The starting design is a 63-residue minibinder that lays two helices against a largely helical face of its target, a DUF1987 domain-containing protein from a Bacteroidota bacterium.

Target: MKPLIIKETNKTPRVVIDPTDGVIEIKGKSIPEDGSIFFNPILRELDRFGLNMSGKTRVNVQLEYFNTNSSKYIYQIFKKLEAMHRQDRPVQINWYYEQDDWDLQEAGEDYQSILKIPFKMIEIQGEEE

Starting binder: RKPYHLMTGEEQEQADAEDKAGRPRHIPRALHLANVVYQEGRSPENQESISILLRIARAVAAQ

Predicted structure:
Amino acid sequence: MKPLIIKETNKTPRVVIDPTDGVIEIKGKSIPEDGSIFFNPILRELDRFGLNMSGKTRVNVQLEYFNTNSSKYIYQIFKKLEAMHRQDRPVQINWYYEQDDWDLQEAGEDYQSILKIPFKMIEIQGEEE
Amino acid sequence: RKPYHLMTGEEQEQADAEDKAGRPRHIPRALHLANVVYQEGRSPENQESISILLRIARAVAAQ
Repeated sequence: MKPLIIKETNKTPRVVIDPTDGVIEIKGKSIPEDGSIFFNPILRELDRFGLNMSGKTRVNVQLEYFNTNSSKYIYQIFKKLEAMHRQDRPVQINWYYEQDDWDLQEAGEDYQSILKIPFKMIEIQGEEE
Repeated sequence: RKPYHLMTGEEQEQADAEDKAGRPRHIPRALHLANVVYQEGRSPENQESISILLRIARAVAAQ
């Protein structure tokens, strides 16, 4: 089964959807001018992913930032993952944020507050001064 | 962008001045997300999610 791999750009994140390893990664910046063009292929692949996965899916989200248009599509991604979890396809979402990036921390906490799946907030101590 | 309760004192003063002057305040992320959930459809689950997000948004506004 071939993974979906989308290379990062200065306006869109790297995305990996690997059903063999049960890994989803979204990393980088998300400020597309037209979020539907970027995100719809990802949403379609998630529908296929639920049919082909075995075991627990680990979802690693590490966004430097994202615009409000992207927040809708991130919500839709998480709702598809929630549906997988409710169908006995366990999912763990890991939301990474840098220390002192309280805007990104708040965004993750908002999603965490309304999703009924394991959703872990993970602080990164990286390159902060 | 920030919730009011996470703003610095200077940011809170600016937000209050804009509100007093009739300028739009920055819309909390929780309120924007509540609107996203609302547009997804009417269901008891969506209404529960909206209620949670509105409480968060009110807590930010009451700071």

Every structure and binding outcome here comes from computation rather than experiment.

From the binder's first helix, Leu33, Val36 and Val37 gather around target Tyr75, while Arg29 pairs with target Asp103. From the second, Ser49, Ile52 and Leu53 cover target Ile114, flanked by salt bridges to target Lys79 and Lys116. Each variant alters the binder and is compared with the best design so far.

## Variant 1: A30H

Binder Ala30 hydrogen-bonds through its backbone to target Asp110. Does A30H make the predicted association less stable?

Result: Yes, it becomes less stable. The variant has no reliable placement on the target. A rigid, polar ring may fit poorly here.

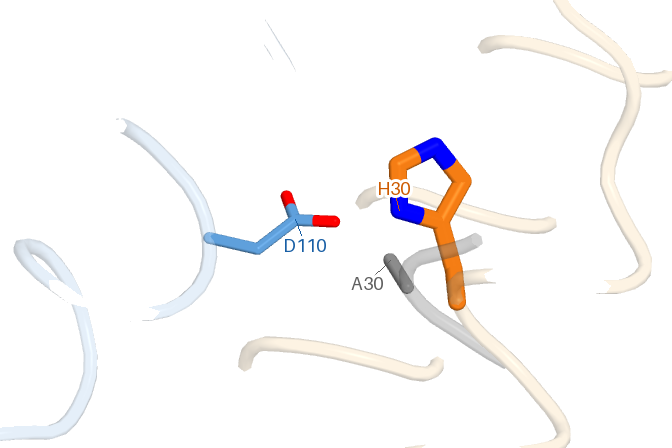
A30H beside target Asp110, with the old side chain gray, the new one orange and target residues blue. Only one of the repeated predictions is pictured each time, with dashes for its possible hydrogen bonds; only those that persist from model to model count as bonds in the text.

## Variant 2: N46D

Binder Asn46 only grazes target Tyr75. Is N46D expected to enhance or reduce affinity?

Result: It is expected to reduce it, and the binding position becomes uncertain. So faint a contact explains little, though added negative charge beside binder Glu45 may be unfavorable.

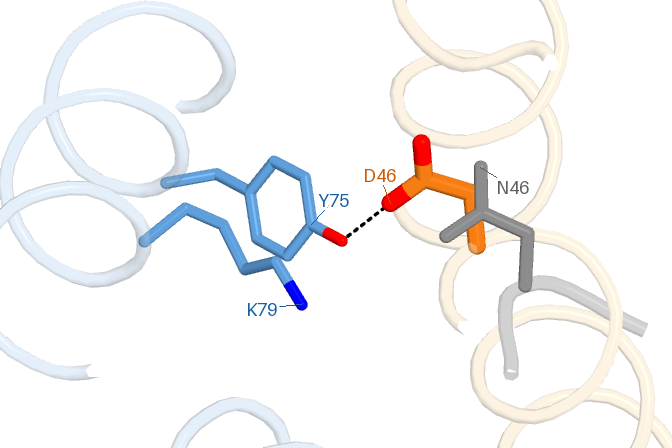
N46D with target Tyr75 and Lys79.

## Variant 3: E45R and I52L

Binder Glu45 pairs with target Lys79, close to the like charge of target Glu82, and binder Ile52 rests on target Ile114. Do E45R and I52L cost any predicted binding?

Result: Yes, binding is lost, and no dependable arrangement emerges. Arginine may repel Lys79, or leucine may fit Ile114 less well; the effects cannot be separated.

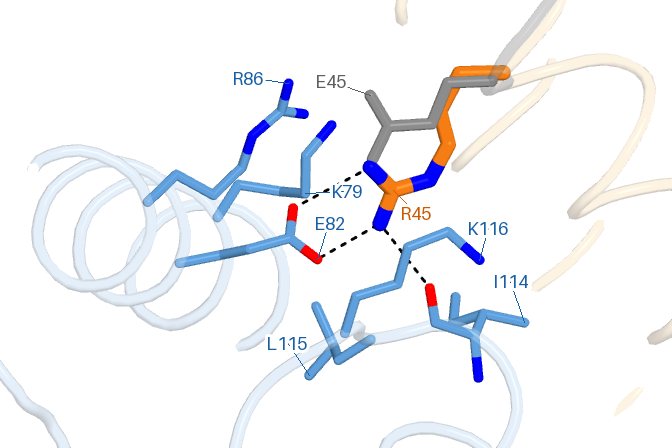
E45R with target residues including Lys79, Glu82 and Arg86.

## Variant 4: L33I

Binder Leu33 nestles among target Tyr75, Asp110, Tyr111 and Ile114. Does L33I make the modelled association less stable?

Result: Yes, stability falls, and the placement is doubtful. Isoleucine is just as hydrophobic but branches nearer the backbone, which suggests that shape matters in this pocket.

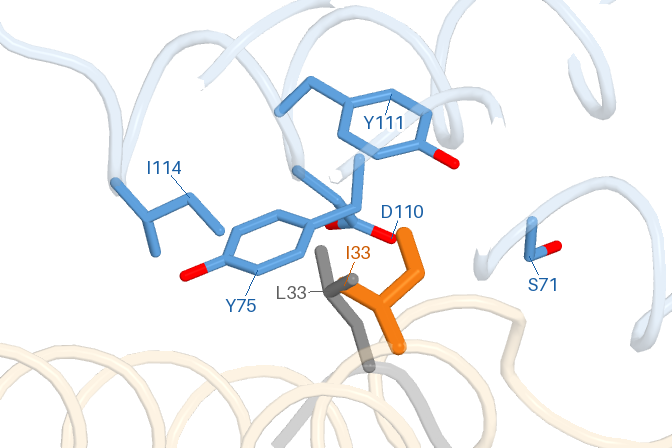
L33I among target Tyr75, Asp110, Tyr111 and Ile114.

## Variant 5: K2H and E45V

Binder Lys2, in a loop, brushes target Trp102, while binder Glu45 bridges to target Lys79. Are K2H and E45V expected to enhance or reduce affinity?

Result: They are expected to reduce it greatly, leaving no trustworthy pose. Losing the salt bridge is a plausible cause, although neither change is tested alone.

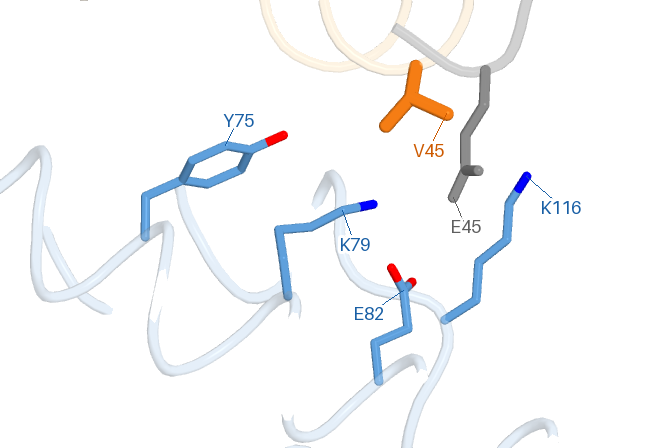
E45V laid onto the earlier design's pose, with target Tyr75, Lys79, Glu82 and Lys116.

## Variant 6: A30L

Binder Ala30 meets target Asp110 through a backbone hydrogen bond. Does A30L cost any predicted binding?

Result: No, it gains binding, and this becomes the best design so far. Leu30 lies against Asp110 and the binder shifts. Binder His26 now touches target Glu106 and hydrogen-bonds to Asp110, binder Arg29 gains a salt bridge to Glu106, and binder Leu33 leaves Asp110. A flexible aliphatic side chain may fill space that histidine's ring cannot use.

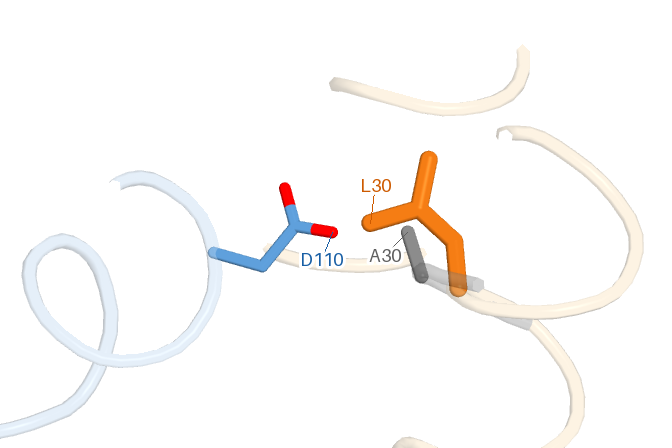
A30L beside target Asp110.

## Variant 7: L33N

Binder Leu33 now contacts target Tyr75, Tyr111 and Ile114. Does L33N make the predicted association less stable?

Result: Yes, far less stable, with no clear binding position. A polar amide probably cannot replace leucine's packing among these aromatic and aliphatic side chains.

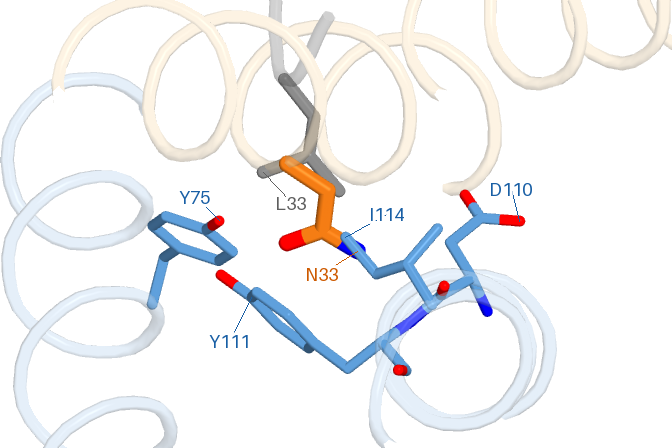
L33N laid onto the earlier design's pose, with target Tyr75, Asp110, Tyr111 and Ile114.

## Variant 8: L31Y

Binder Leu31, in the first helix, has no consistent contact with the target. Is L31Y expected to enhance or reduce affinity?

Result: It is expected to do neither. The binder shifts, but Tyr31 also finds no lasting partner. Leucine stays.

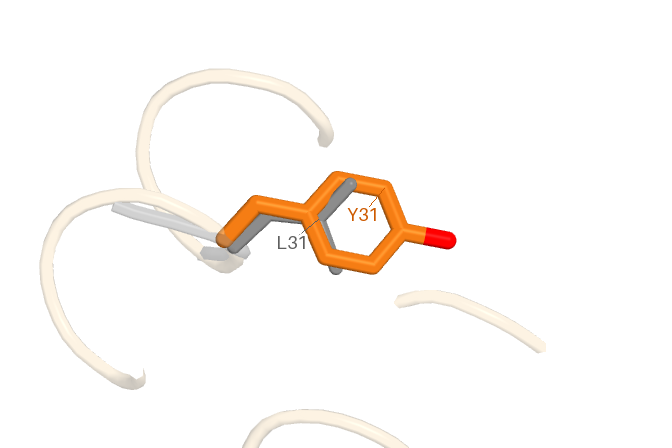
L31Y, with no target residue near enough to draw.

## Variant 9: R25M

Binder Arg25 has no steady hold on the target. Does R25M cost any predicted binding?

Result: No, binding holds, though the pose moves. Met25 is likewise unengaged, so the charge seems dispensable in this design. The change is not kept.

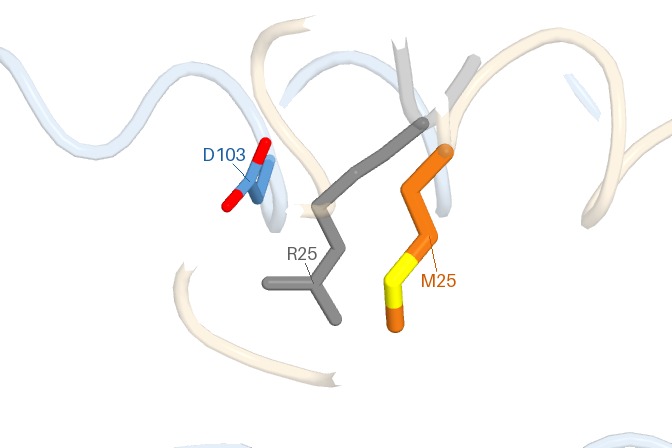
R25M near target Asp103.

## Variant 10: L30E and H32Q

Binder Leu30 leans on target Asp110. Binder His32 touches target Thr68 and hydrogen-bonds to its backbone and to target Ser71. Do L30E and H32Q make the modelled association less stable?

Result: Yes, much less stable, and the variant cannot be placed reliably. Glutamate may be repelled by Asp110, but the loss of histidine could also contribute.

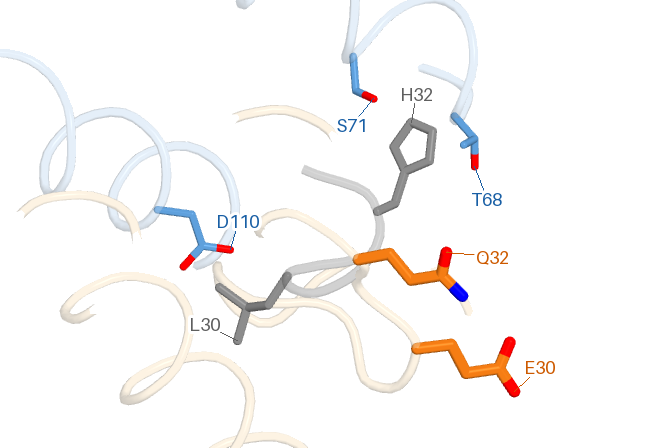
L30E and H32Q laid onto the earlier design's pose, with target Thr68, Ser71 and Asp110.

## Variant 11: E13N

Binder Glu13 lies in the first helix without a regular target partner. Is E13N expected to enhance or reduce affinity?

Result: Neither is expected. Asn13 also stays out of the interface, which probably explains the tolerance. Glutamate remains.

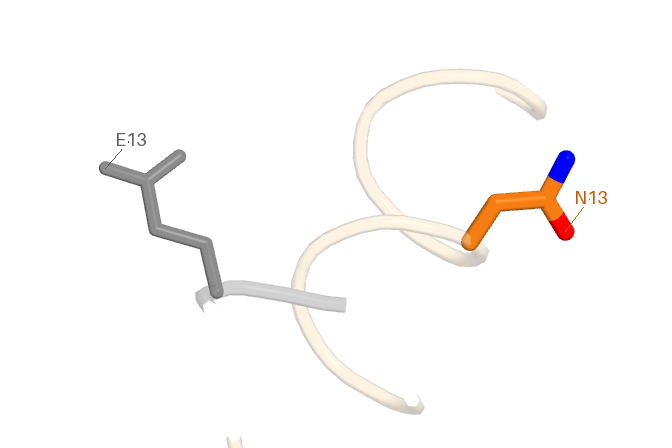
E13N with the old binder laid onto the new pose and no target residue close enough to draw.

## Variant 12: R25Q

Binder Arg25 still lacks a persistent target contact. Does R25Q cost any predicted binding?

Result: No, binding is about the same. Like methionine, glutamine forms no steady contact here, and arginine is retained.

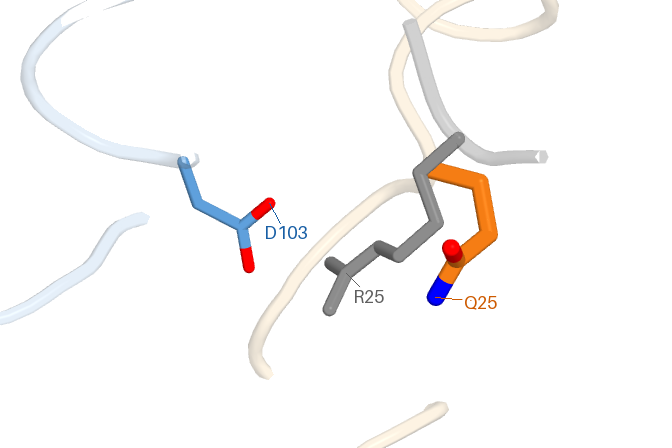
R25Q near target Asp103.

## Variant 13: V36T

Binder Val36 sits against target Lys72 and Tyr75. Does V36T make the predicted association less stable?

Result: Yes, by a wide margin. Thr36 keeps both neighbors, but the binder shifts and its His26 loses target Glu106 and Asp110. Binder Arg25 takes up those two, and binder Leu33 regains Asp110. Swapping a methyl for a hydroxyl may be costly where the side chain is sheltered from water.

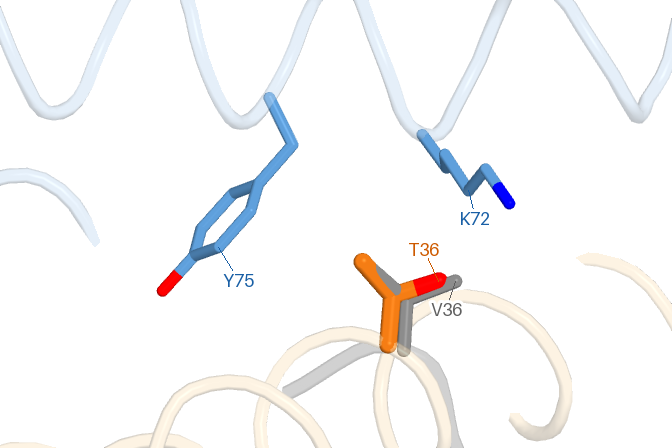
V36T against target Lys72 and Tyr75.

## Variant 14: H32N and I56R

Binder His32 engages target Thr68 and Ser71, while binder Ile56 hardly reaches target Ser113. Are H32N and I56R expected to enhance or reduce affinity?

Result: They are expected to enhance it, and both are carried forward. Asn32 gives up Thr68 but keeps the Ser71 hydrogen bond. Arg56 lies along target Ser113 and Asp110, forming a salt bridge with the latter. As the pose adjusts, binder Arg29 pairs with target Asp103 and binder Leu33 returns to Asp110. Arginine plausibly suits this acidic patch, but neither change can be credited alone.

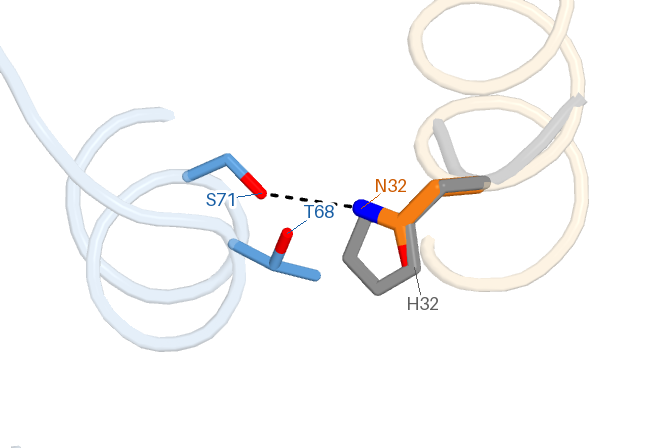
H32N with target Thr68 and Ser71.

## Variant 15: Y4H and H26Y

Binder Tyr4, in a loop, has no stable target contact. Binder His26 touches target Glu106 and hydrogen-bonds to target Asp110. Do Y4H and H26Y cost any predicted binding?

Result: Yes, a great deal. Neither new residue holds the target, and the binder moves, bringing its Arg56 against target Glu109. Losing the His26 contacts is the likelier cause, though Y4H is not ruled out.

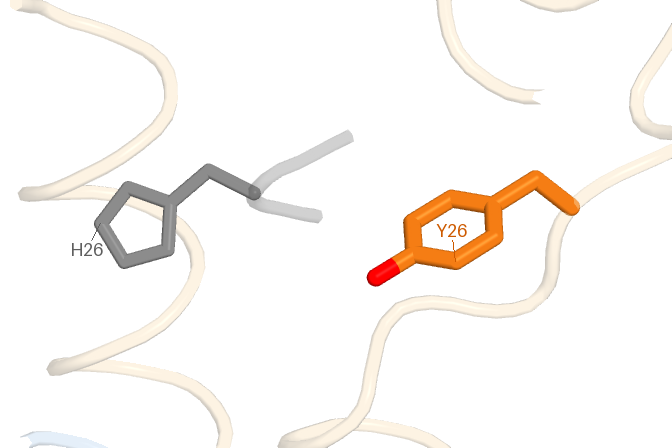
H26Y with the old binder laid onto the new pose and no target residue close enough to draw.

## Variant 16: P28A

Binder Pro28 sits in the first helix with no sustained target contact. Does P28A make the modelled association less stable?

Result: No, it becomes more stable, and this is now the best design so far. The pose shifts, but Ala28 stays off the target, so contacts do not explain the gain. Alanine restores a backbone NH and may steady the helix next to binder Arg29 and Leu30.

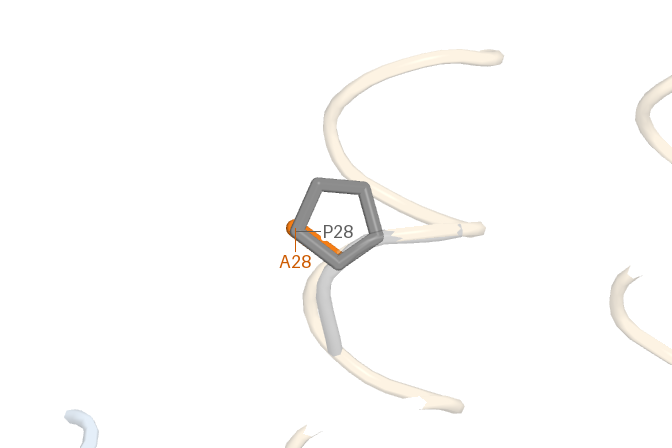
P28A, with no target residue near enough to draw.

## Variant 17: R29W and V36I

Binder Arg29 forms salt bridges with target Asp103 and Glu106, and binder Val36 contacts target Lys72 and Tyr75. Are R29W and V36I expected to enhance or reduce affinity?

Result: They are expected to do neither, and are not kept. Trp29 spreads across target Phe66, Ser71, Ala107, Asp110 and Tyr111, hydrogen-bonding to Asp110. Ile36 adds Ser71 to its neighbors, while binder Leu33 loses Tyr75. The new packing may simply offset the lost interactions.

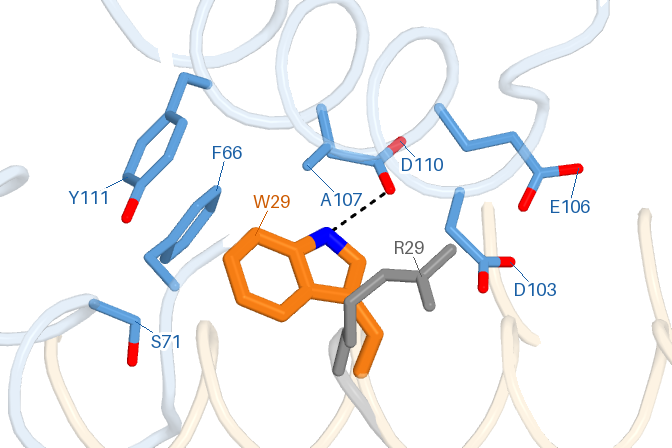
R29W with target Phe66, Ser71, Asp103, Glu106, Ala107, Asp110 and Tyr111.

## Variant 18: L30F and L53W

Binder Leu30 rests on target Asp110, and binder Leu53 on target Ile114. Do L30F and L53W cost any predicted binding?

Result: Yes, the loss is large, and no convincing pose remains. Either bulky ring, or both, may crowd the interface.

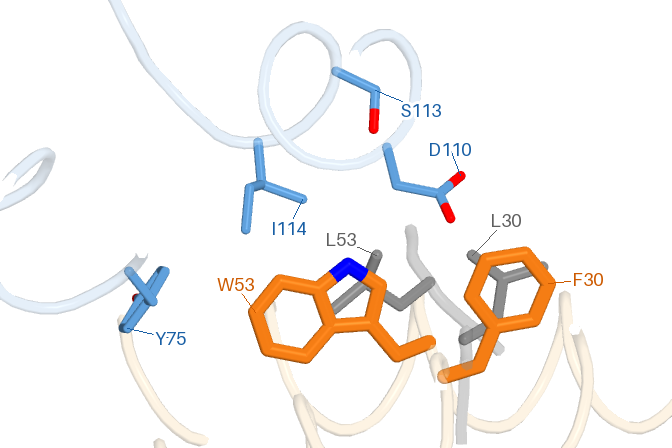
L30F and L53W with target Tyr75, Asp110, Ser113 and Ile114.

## Variant 19: A17K

Binder Ala17, in the first helix, has no regular target contact. Does A17K make the predicted association less stable?

Result: No, stability is about the same. Lys17 finds no partner either, and alanine stays.

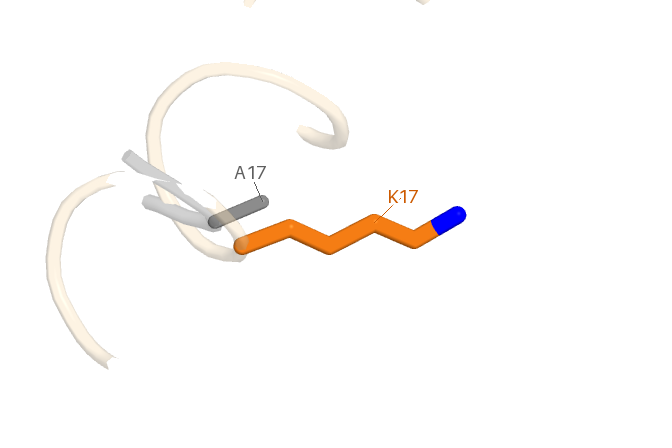
A17K, with no target residue near enough to draw.

## The final design

The best design overall is variant 16, carrying P28A, A30L, H32N and I56R. It is predicted to bind far better than the start, with a confidently modelled interface.

Final binder: RKPYHLMTGEEQEQADAEDKAGRPRHIARLLNLANVVYQEGRSPENQESISILLRRARAVAAQ

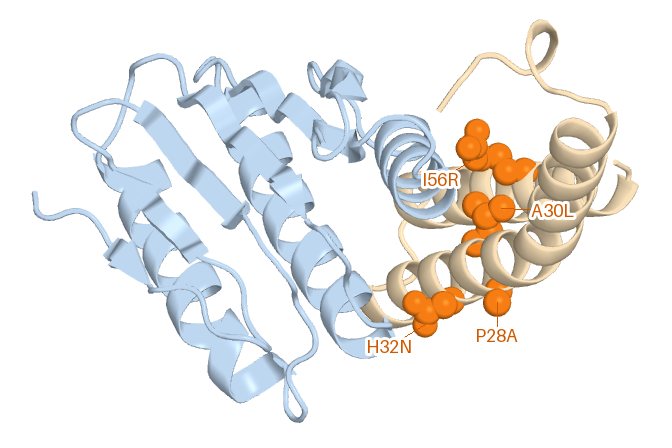
The whole final complex, with the target pale blue, the binder pale orange and side chains that differ from the start as orange spheres.

## What the target wants

The predictions favor an aliphatic core over target Tyr75, Tyr111 and Ile114. Binder position 33 prefers leucine to isoleucine or asparagine, position 36 a nonpolar side chain, and position 30 leucine against target Asp110. Binder Val37, Ile52 and Leu53 complete the packing.

Around that core, the predictions favor complementary polar groups. Binder His26, Arg29 and Arg56 meet the acidic stretch of target Asp103, Glu106 and Asp110, although tryptophan at 29 is tolerated alongside V36I. Binder Glu45 pairs with target Lys79 and Arg86, and Glu48 with target Lys116, while binder Asn32 and Glu40 hydrogen-bond to target Ser71 and Gln76. Alanine is preferred to proline at binder position 28, and positions 13, 17, 25 and 31 accept the changes tried.

The predictions argue against polar side chains at binder positions 33 and 36, histidine at 30 and aspartate at 46. With less certainty, since these changes come in pairs, they also discourage replacing His26 or Glu45, placing an acid at 30, and putting large aromatics at 30 and 53.